Review of a minibinder against a GHKL domain-containing protein

The target is a GHKL domain-containing protein from Bacteroidota, possibly a single domain of it: MDNTTPEYTMSEFFSKCYEKMHKGAILVAYKGEVNSNIIADALELIEYKLTQEAVETPVRKKLYNVMVECLQNLYHHVDTIPDAVQDSSFGAFIISKIDNGFYLSTGNMIEADKKSNLQGKIDKINSLSKEELKEFYKFVLNNQSFSDKGGGGLGLIDIAKKTGNKLNYEFIQYNDSYYFFILSVLVNGR

The starting binder is: MKKYALLVIHEDGKYIILLFNEDGETVVKVETSSSLSARELLKIVEEAKKEYEEYGENVRLRVR

The two are predicted to dock like this:
């Protein structure tokens, strides 16, 4: 046996990634295949759990709407790498409860050569004031120049707009070809 | 009222659904081949949770 142990380190790698995806008390976590049918099931699971937790209706609706955008963004990324790893459906999401809000995270594999572009888009969104973000959203909606197949541009802008919070992200290197990309956002409220 | 974390795993055409109590222990595990809707799966999990709460023993189910 050579010095590499990639097969069982894949499992350890993802466990470490999932640990970085939550804060506070986990309410719902999902990992596995990501396709349009699974997204519909995931939204039902989320709605069910938030209702059981007696989340106030305005906050629950905001959480639902933000999660729709997060799951669409997750699906977009997973759909673009069908043969990248042994399990092309490597996708995850976690909803956690913290003191005055909910921490929403998604995780997926992304090709290493797409990291810089995605990071640049998120950094751009994070650099904008609330007013600038509204104008940027209108600009992208009318011109489609920011939105391309690699970034889910309107989805990311919409998440930032709806929450009023910065998009947190992390790239965790899996190998020379892939990173695990974590996107996280805070939704304020009880 | 007891709080639980819900974990859903979908691999190899199969759902594994876990409930963890506040101490982080897995108290319910349901495995299924996933012809069931999310609502049907959650109903089974709720029934298993009630069984755990009544008898104090962890519940593990395989659903065909």
């Amino acid at each position: 046996m050579d010095n590499t142990t990639p097969e069982y380190t894949m499992s350890e790698f993802f466990s470490k990634c999932y640990e970085k995806m939550h804060k506070g008390a986990i309410l719902v976590a999902y990992k596995g295949e990501v396709n349009s049918n699974i997204i519909a099931d995931a939204l039902e699971l989320i709605e069910y759990k938030l209702t059981q937790e007696a989340v106030e209706t305005p906050v629950r609706k905001k959480l639902y709407n933000v999660m729709v955008e997060c799951l669409q963004n997750l699906y977009h990324h997973v759909d673009t790498i069908p043969d990248a790893v042994q399990d092309s459906s490597f996708g995850a999401f976690i909803i956690s409860k913290i003191d005055n809000g909910f921490y929403l995270s998604t995780g997926n594999m992304i090709e290493a050569d797409k990291k810089s572009n995605l990071q640049g888009k998120i950094d751009k969104i994070n650099s904008l004031s609330k007013e600038e973000l509204k104008e940027f959203y209108k600009f992208v909606l009318n011109n489609q120049s920011f939105s391309d197949k690699g970034g889910g541009g309107l989805g990311l802008i919409d998440i930032a707009k709806k929450t009023g919070n910065k998009l947190n992200y992390e790239f965790i290197q899996y190998n020379d070809s892939y990173y695990f990309f974590i996107l996280s956002v805070l939704v304020n409220g009880r | 009222m007891k709080k639980y974390a819900l974990l859903v795993i979908h691999e190899d055409g199969k759902y594994i659904i876990l409930l963890f109590n506040e101490d982080g222990e897995t108290v319910v595990k349901v495995e299924t081949s996933s012809s069931l809707s999310a609502r049907e799966l959650l109903k089974i999990v709720e029934e298993a949770k009630k069984e755990y709460e009544e008898y104090g023993e962890n519940v593990r189910l395989r659903v065909r």

All structures and changes in binding described here are computed predictions, not laboratory measurements.

Trial 1 makes I9V+H10N in the starting binder, the first incumbent, and the variant is predicted to bind far less tightly. Both positions lie on the binder's first strand, where I9 rests against target K31, and H10 contacts target Y30, E33 and I38 while pairing its backbone with K31 and E33. The variant cannot be placed reliably on the target, so neither mutation can be singled out.

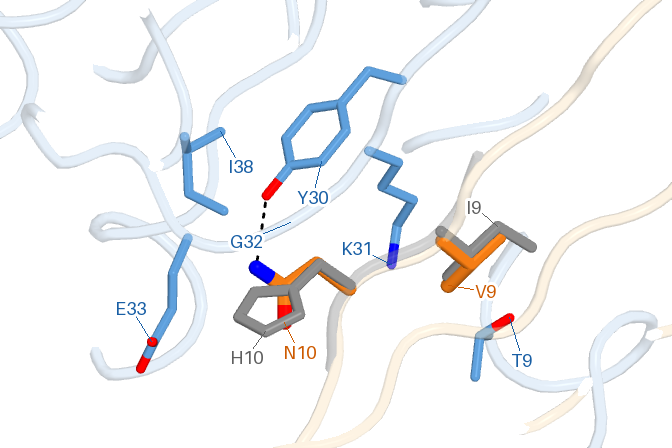
I9V+H10N near target Y30, K31, E33 and I38, with old side chains in gray, new ones in orange and target residues in blue. Dashes in these pictures mark polar contacts in a single prediction; the text counts only contacts that most of the models share.

Trial 2 sets L6P+L7F against the incumbent, and predicted binding is weaker. Binder L6 forms backbone hydrogen bonds with target L27 and A29, whereas P6 only leans against L27. F7 keeps its predecessor's contact with target A29 and adds K31, but hydrogen bonds to target Y48 and K49 disappear elsewhere. Proline lacks a backbone NH and probably disrupts the strand pairing.

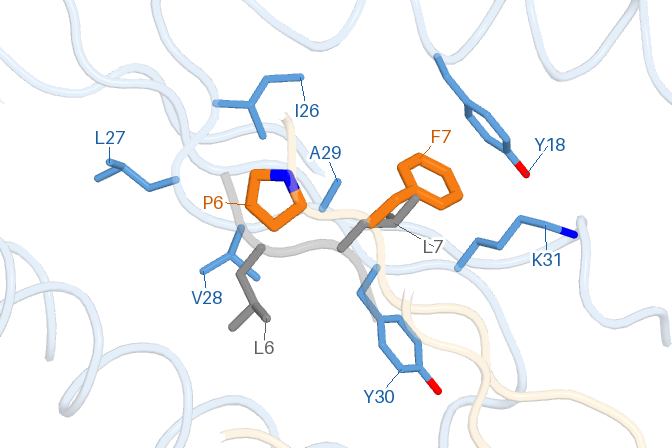
L6P+L7F beside the target stretch from I26 to K31.

In trial 3, were the binder to take on E46L+K49Y, the expected result would be a loss of binding. On the binder's helix, E46 hydrogen-bonds to target Y48 and Q52, while leucine can only lie against Y48. The binder's K49 grazes target Q52, and its replacement finds no lasting partner. Lost hydrogen bonds may outweigh the contacts gained elsewhere.

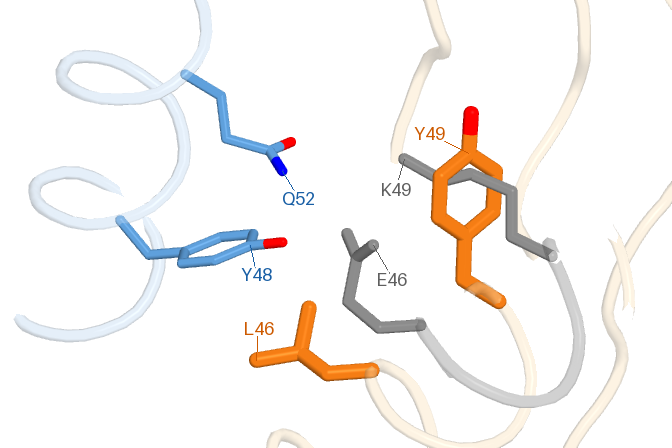
Binder mutations E46L+K49Y with target Y48 and Q52.

With A5L+L42D in trial 4, predicted binding worsens sharply. Binder A5 sits against target I26, and L42 on the helix meets target L45 and Y48. The variant has no dependable placement. A carboxylate in that hydrophobic patch is a plausible cause, although the larger residue at position 5 could contribute.

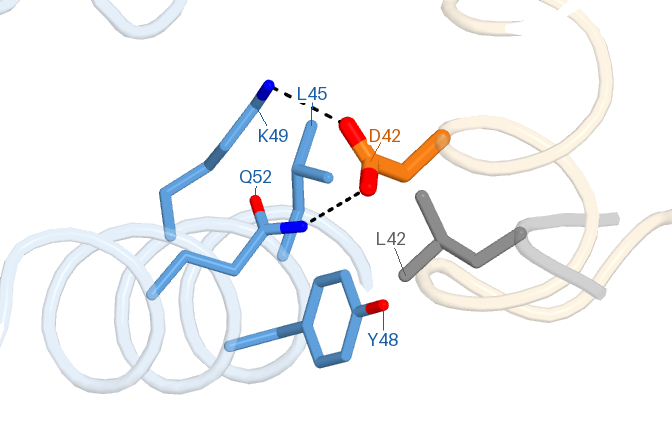
L42D with target L45, Y48, K49 and Q52.

The I9T+R39D variant of trial 5 is modelled as binding less tightly than the incumbent. Beforehand, binder I9 contacts target K31 and R39 brushes target E44; afterwards, the binder's position is uncertain. Threonine offers less nonpolar surface to the lysine's carbon chain, and aspartate may repel E44.

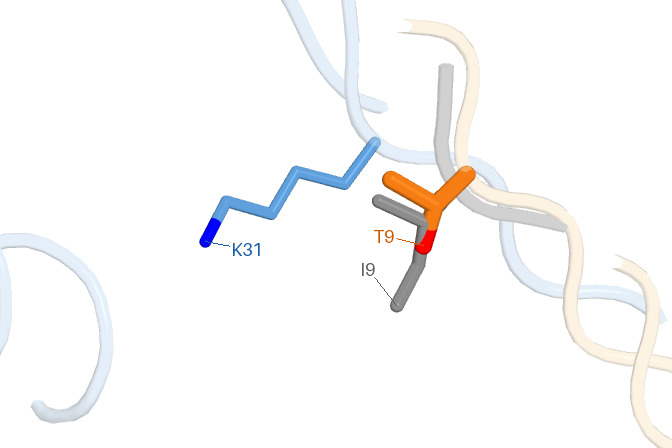
I9T next to target K31.

Trial 6 compares E11F+E46Q with the incumbent, and computed binding is weaker. Binder E11, on the first strand, has no stable partner, while E46 hydrogen-bonds to target Y48 and Q52. Glutamine could in principle do the same, but no trustworthy arrangement emerges, and the contacts leave the loss unexplained.

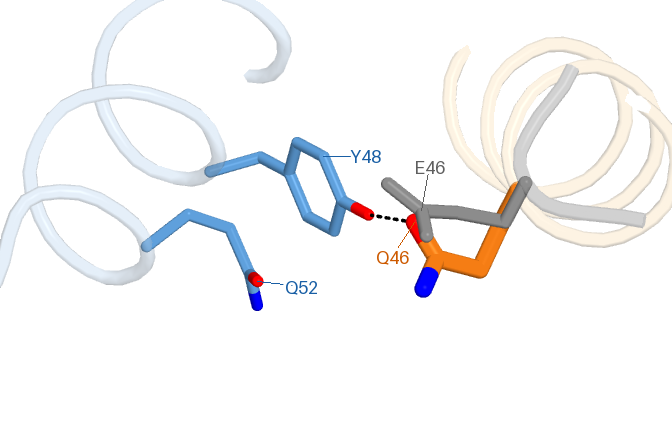
E46Q with target Y48 and Q52.

In trial 7, adopting L7H+H10N is predicted to bring a large improvement in binding. Binder H7 keeps the contact with target A29 and also reaches I26. N10 retains the backbone pairing with target K31 and E33 and adds a hydrogen bond to its contact with Y30, while giving up the histidine's packing against E33 and I38. Binder Y15 loses its hydrogen bond to target D41. Both new side chains may suit the strand edge better, though H10N was not sufficient alongside I9V. The pair is carried forward in the new incumbent.

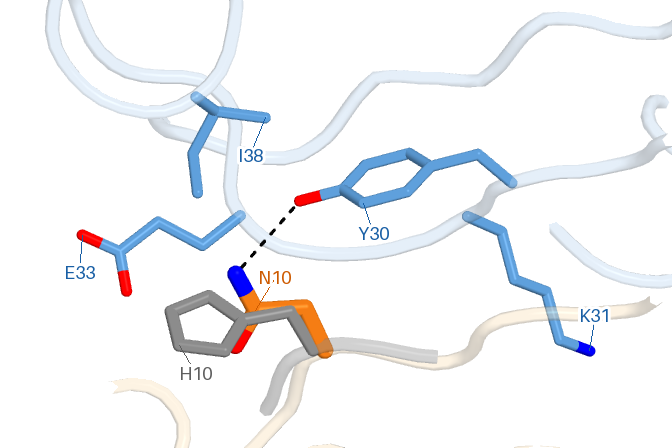
H10N among target Y30, K31, E33 and I38.

Modelled binding with A5W+I9Q, in trial 8, worsens greatly. Binder W5 stays against target I26 and adds a hydrogen bond to its backbone, Q9 still meets target K31, and Y15 gains contacts with target I38 and D41. However, N10 loses its hydrogen bond to target Y30. The strand may be seated less well, but the contacts hardly explain so large a drop.

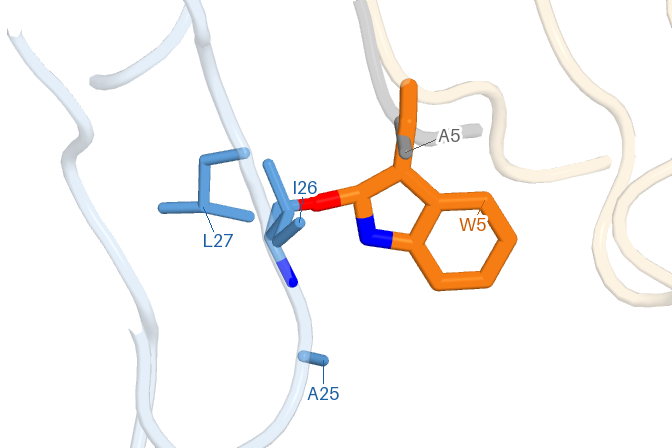
A5W beside target A25, I26 and L27.

Trial 9's N10H+L36V variant is predicted to bind far less tightly than the incumbent. It replaces the asparagine that hydrogen-bonds to target Y30, and no reliable complex results. Since binder L36 lies in a loop without a regular target partner, the return to histidine is the likelier cause.

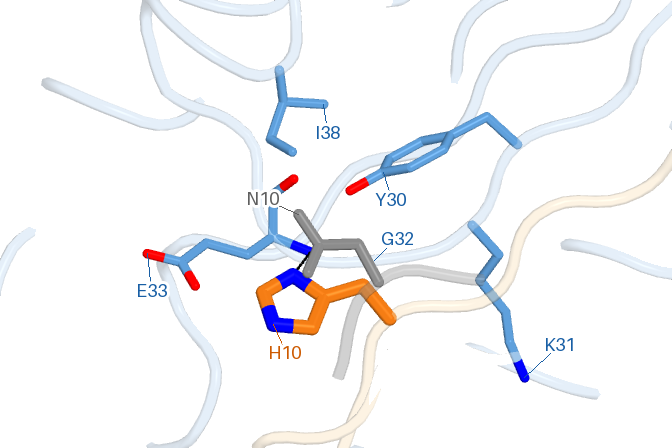
N10H with target Y30, K31, G32, E33 and I38.

Trial 10 weighs H7V+A38R against the incumbent, and predicted binding is much weaker. Binder V7 touches target A29 but no longer reaches I26. On the helix, A38 fits against target D41, E44 and L45, whereas arginine forms a salt bridge with D41 and loses L45. The new charge pair apparently cannot make up for the lost nonpolar contacts.

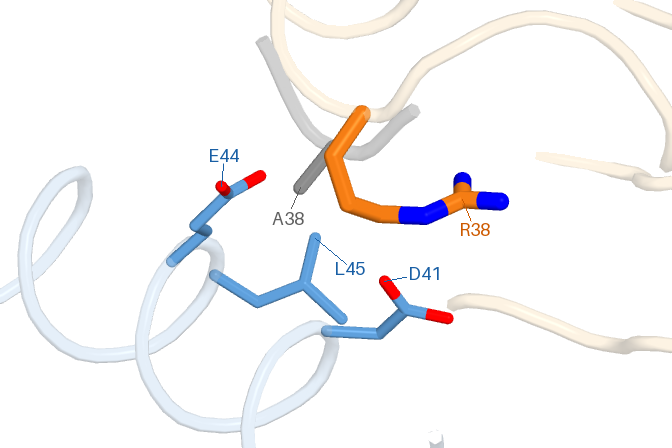
A38R with target D41, E44 and L45.

In trial 11, were the binder to take on H7I+I9Q, a large loss of binding would be expected. Binder H7 contacts target I26 and A29, and I9 contacts target K31, but the variant cannot be positioned with confidence. Earlier losses also involved Q9 or a beta-branched residue at position 7, so either may be responsible.

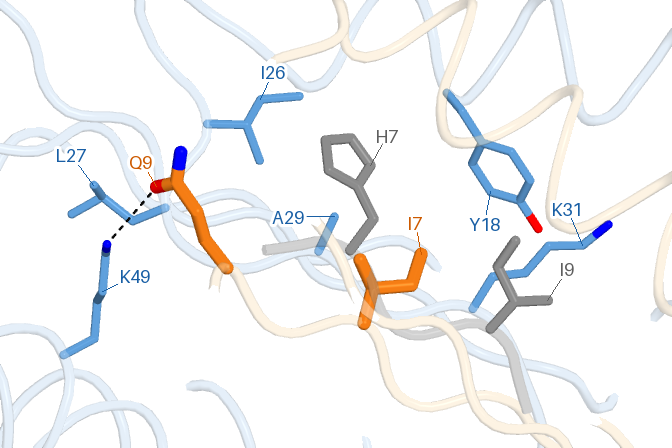
H7I+I9Q near target I26, A29 and K31.

With Y4W+Y15L in trial 12, predicted binding roughly holds. Binder W4, in a loop, keeps the backbone hydrogen bond to target K49, lies against target Y48, K49 and Q52, and hydrogen-bonds to Q52. Meanwhile binder E46 loses its own bond to Q52, and L15 drops the tyrosine's faint contact with target I38 and D41. Gains and losses may cancel, and the incumbent stays.

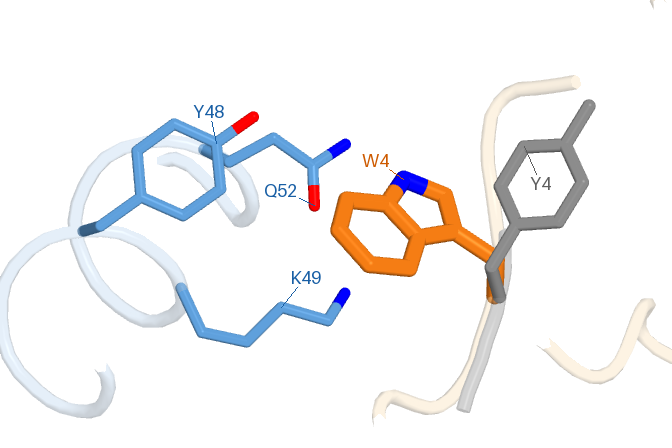
Y4W beside target Y48, K49 and Q52.

The T32V+A38V variant of trial 13 is computed to bind more tightly than the incumbent. Binder position 32, on the third strand, has no persistent target contact before or after. V38 keeps the alanine's contacts with target D41 and L45 but not E44, and binder E46 loses its packing against target Y48. Valine might fill the space by L45 better or stabilize the third strand, but the contacts do not settle this. Both mutations join the incumbent.

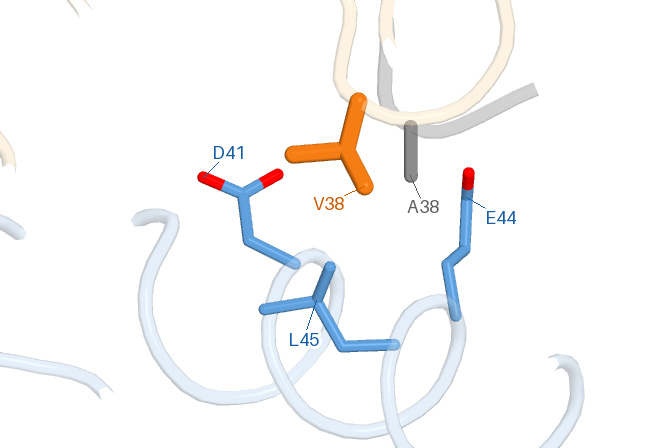
A38V with target D41, E44 and L45.

Trial 14 sets K3Y+L42F against this incumbent, and modelled binding is far weaker. Binder K3, in a loop, forms a salt bridge with target E53, which tyrosine trades for contact with target L27 and a hydrogen bond to the I26 backbone. F42 keeps target L45 but loses Y48. Binder A5 and V38 also part from target I26 and L45, respectively, suggesting that the pair disturbs the wider fit.

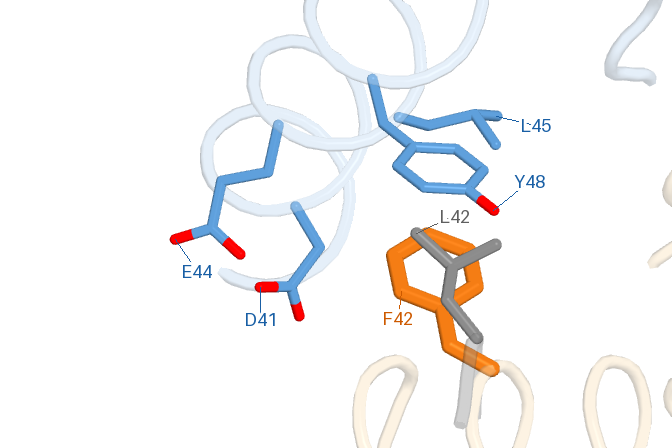
L42F with target D41, E44, L45 and Y48.

In trial 15, taking on M1H+I17V is expected to leave binding about unchanged. Neither the binder's first residue nor position 17, on its second strand, engages the target steadily in either form. Binder E46 regains its packing against target Y48, but the mutations are not kept.

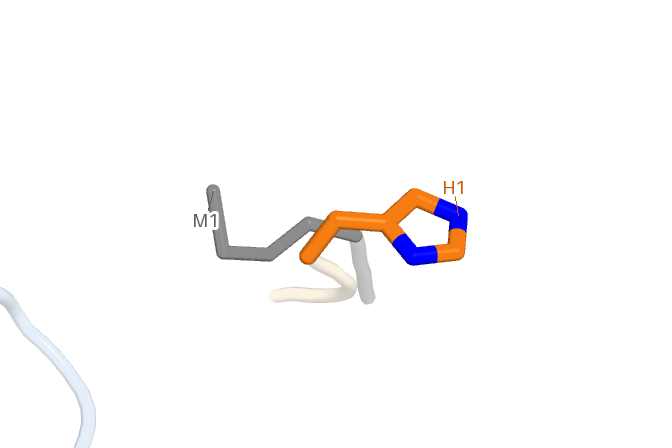
M1H, with no target residue near enough to draw.

Predicted binding with E46D+K49R, in trial 16, holds about level. Binder D46 preserves the hydrogen bond to target Y48 and also rests against it, while R49, like the lysine, only skims target Y48 and Q52. Binder R39 gains a salt bridge with target E44. Conserving both charges probably explains the tolerance, and the incumbent stands.

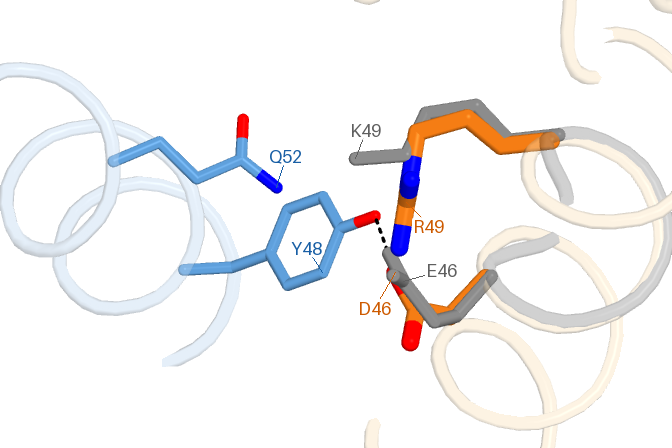
Binder mutations E46D+K49R with target Y48 and Q52.

Trial 17's E11D+Y15A variant is predicted to bind much less tightly than the incumbent. Binder position 11 moves from a glancing contact with target G32 to contact with F90, and A15 loses the tyrosine's light touch on target D41. These small changes do not explain the drop, though removing a large ring from the second strand might loosen the binder's fold.

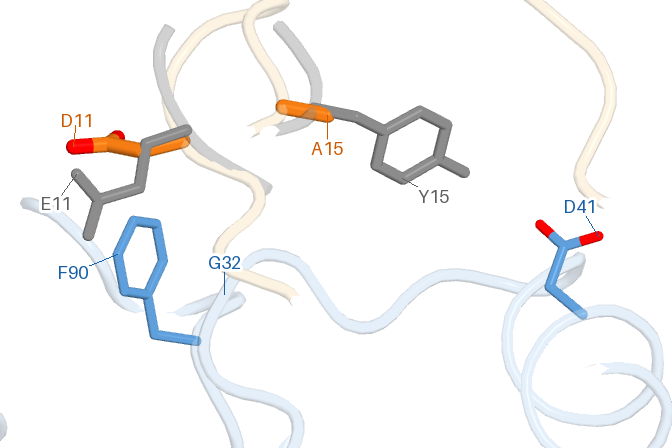
E11D+Y15A with target G32, D41 and F90.

Trial 18 compares D12G+R64N with the incumbent, and computed binding is about equivalent. Both are binder loop positions with no sustained target contact before or after. The salt bridge from binder R39 to target E44 appears here too, without evident benefit, and the mutations are not kept.

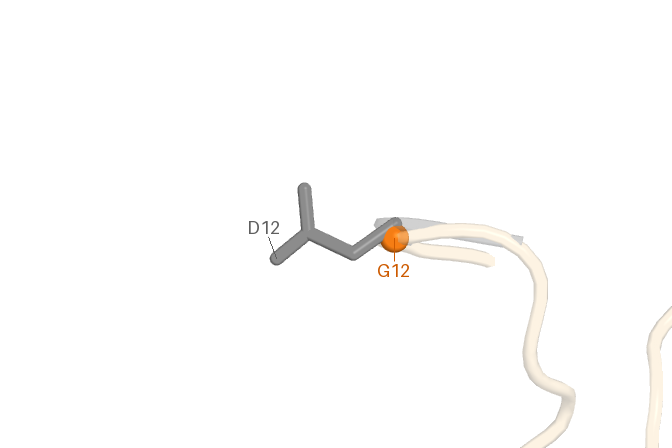
D12G, with no target residue near enough to draw.

The best design comes from trial 13, carries L7H+H10N+T32V+A38V, and is predicted to bind far better than the start, with a confidently modelled interface: MKKYALHVINEDGKYIILLFNEDGETVVKVEVSSSLSVRELLKIVEEAKKEYEEYGENVRLRVR

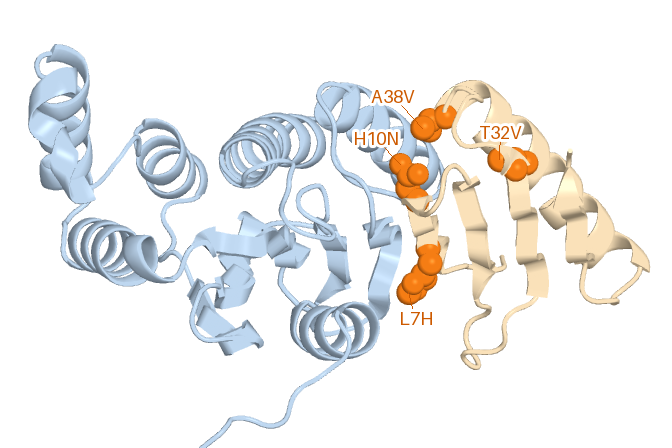
The final complex, with the target in pale blue, the binder in pale orange and the side chains that differ from the start as orange spheres.

The predictions favor a binder whose first strand pairs its backbone, through positions 6, 8 and 10, with target L27, A29, K31 and E33. Along that strand they prefer a small A5 against target I26, nonpolar L6 and V8 toward the target helix, H7 spanning target I26 and A29, I9 along target K31, and N10 hydrogen-bonding to target Y30.

On the binder's helix, they favor a compact V38 against target D41 and L45, leucine at 42 against target L45 and Y48, and an acidic residue at 46, either glutamate or aspartate, to hydrogen-bond with Y48. Binder K3 adds a salt bridge to target E53. Binder positions 1, 12, 17 and 64 tolerate the substitutions tried.

The predictions argue against proline in the pairing strand, bulk at binder position 5, replacing I9, arginine at 38, aspartate or phenylalanine at 42, and trimming Y15 to alanine. Extra contacts or salt bridges alone do not ensure better predicted binding. Every trial changes two residues, so each preference at a single position remains an inference.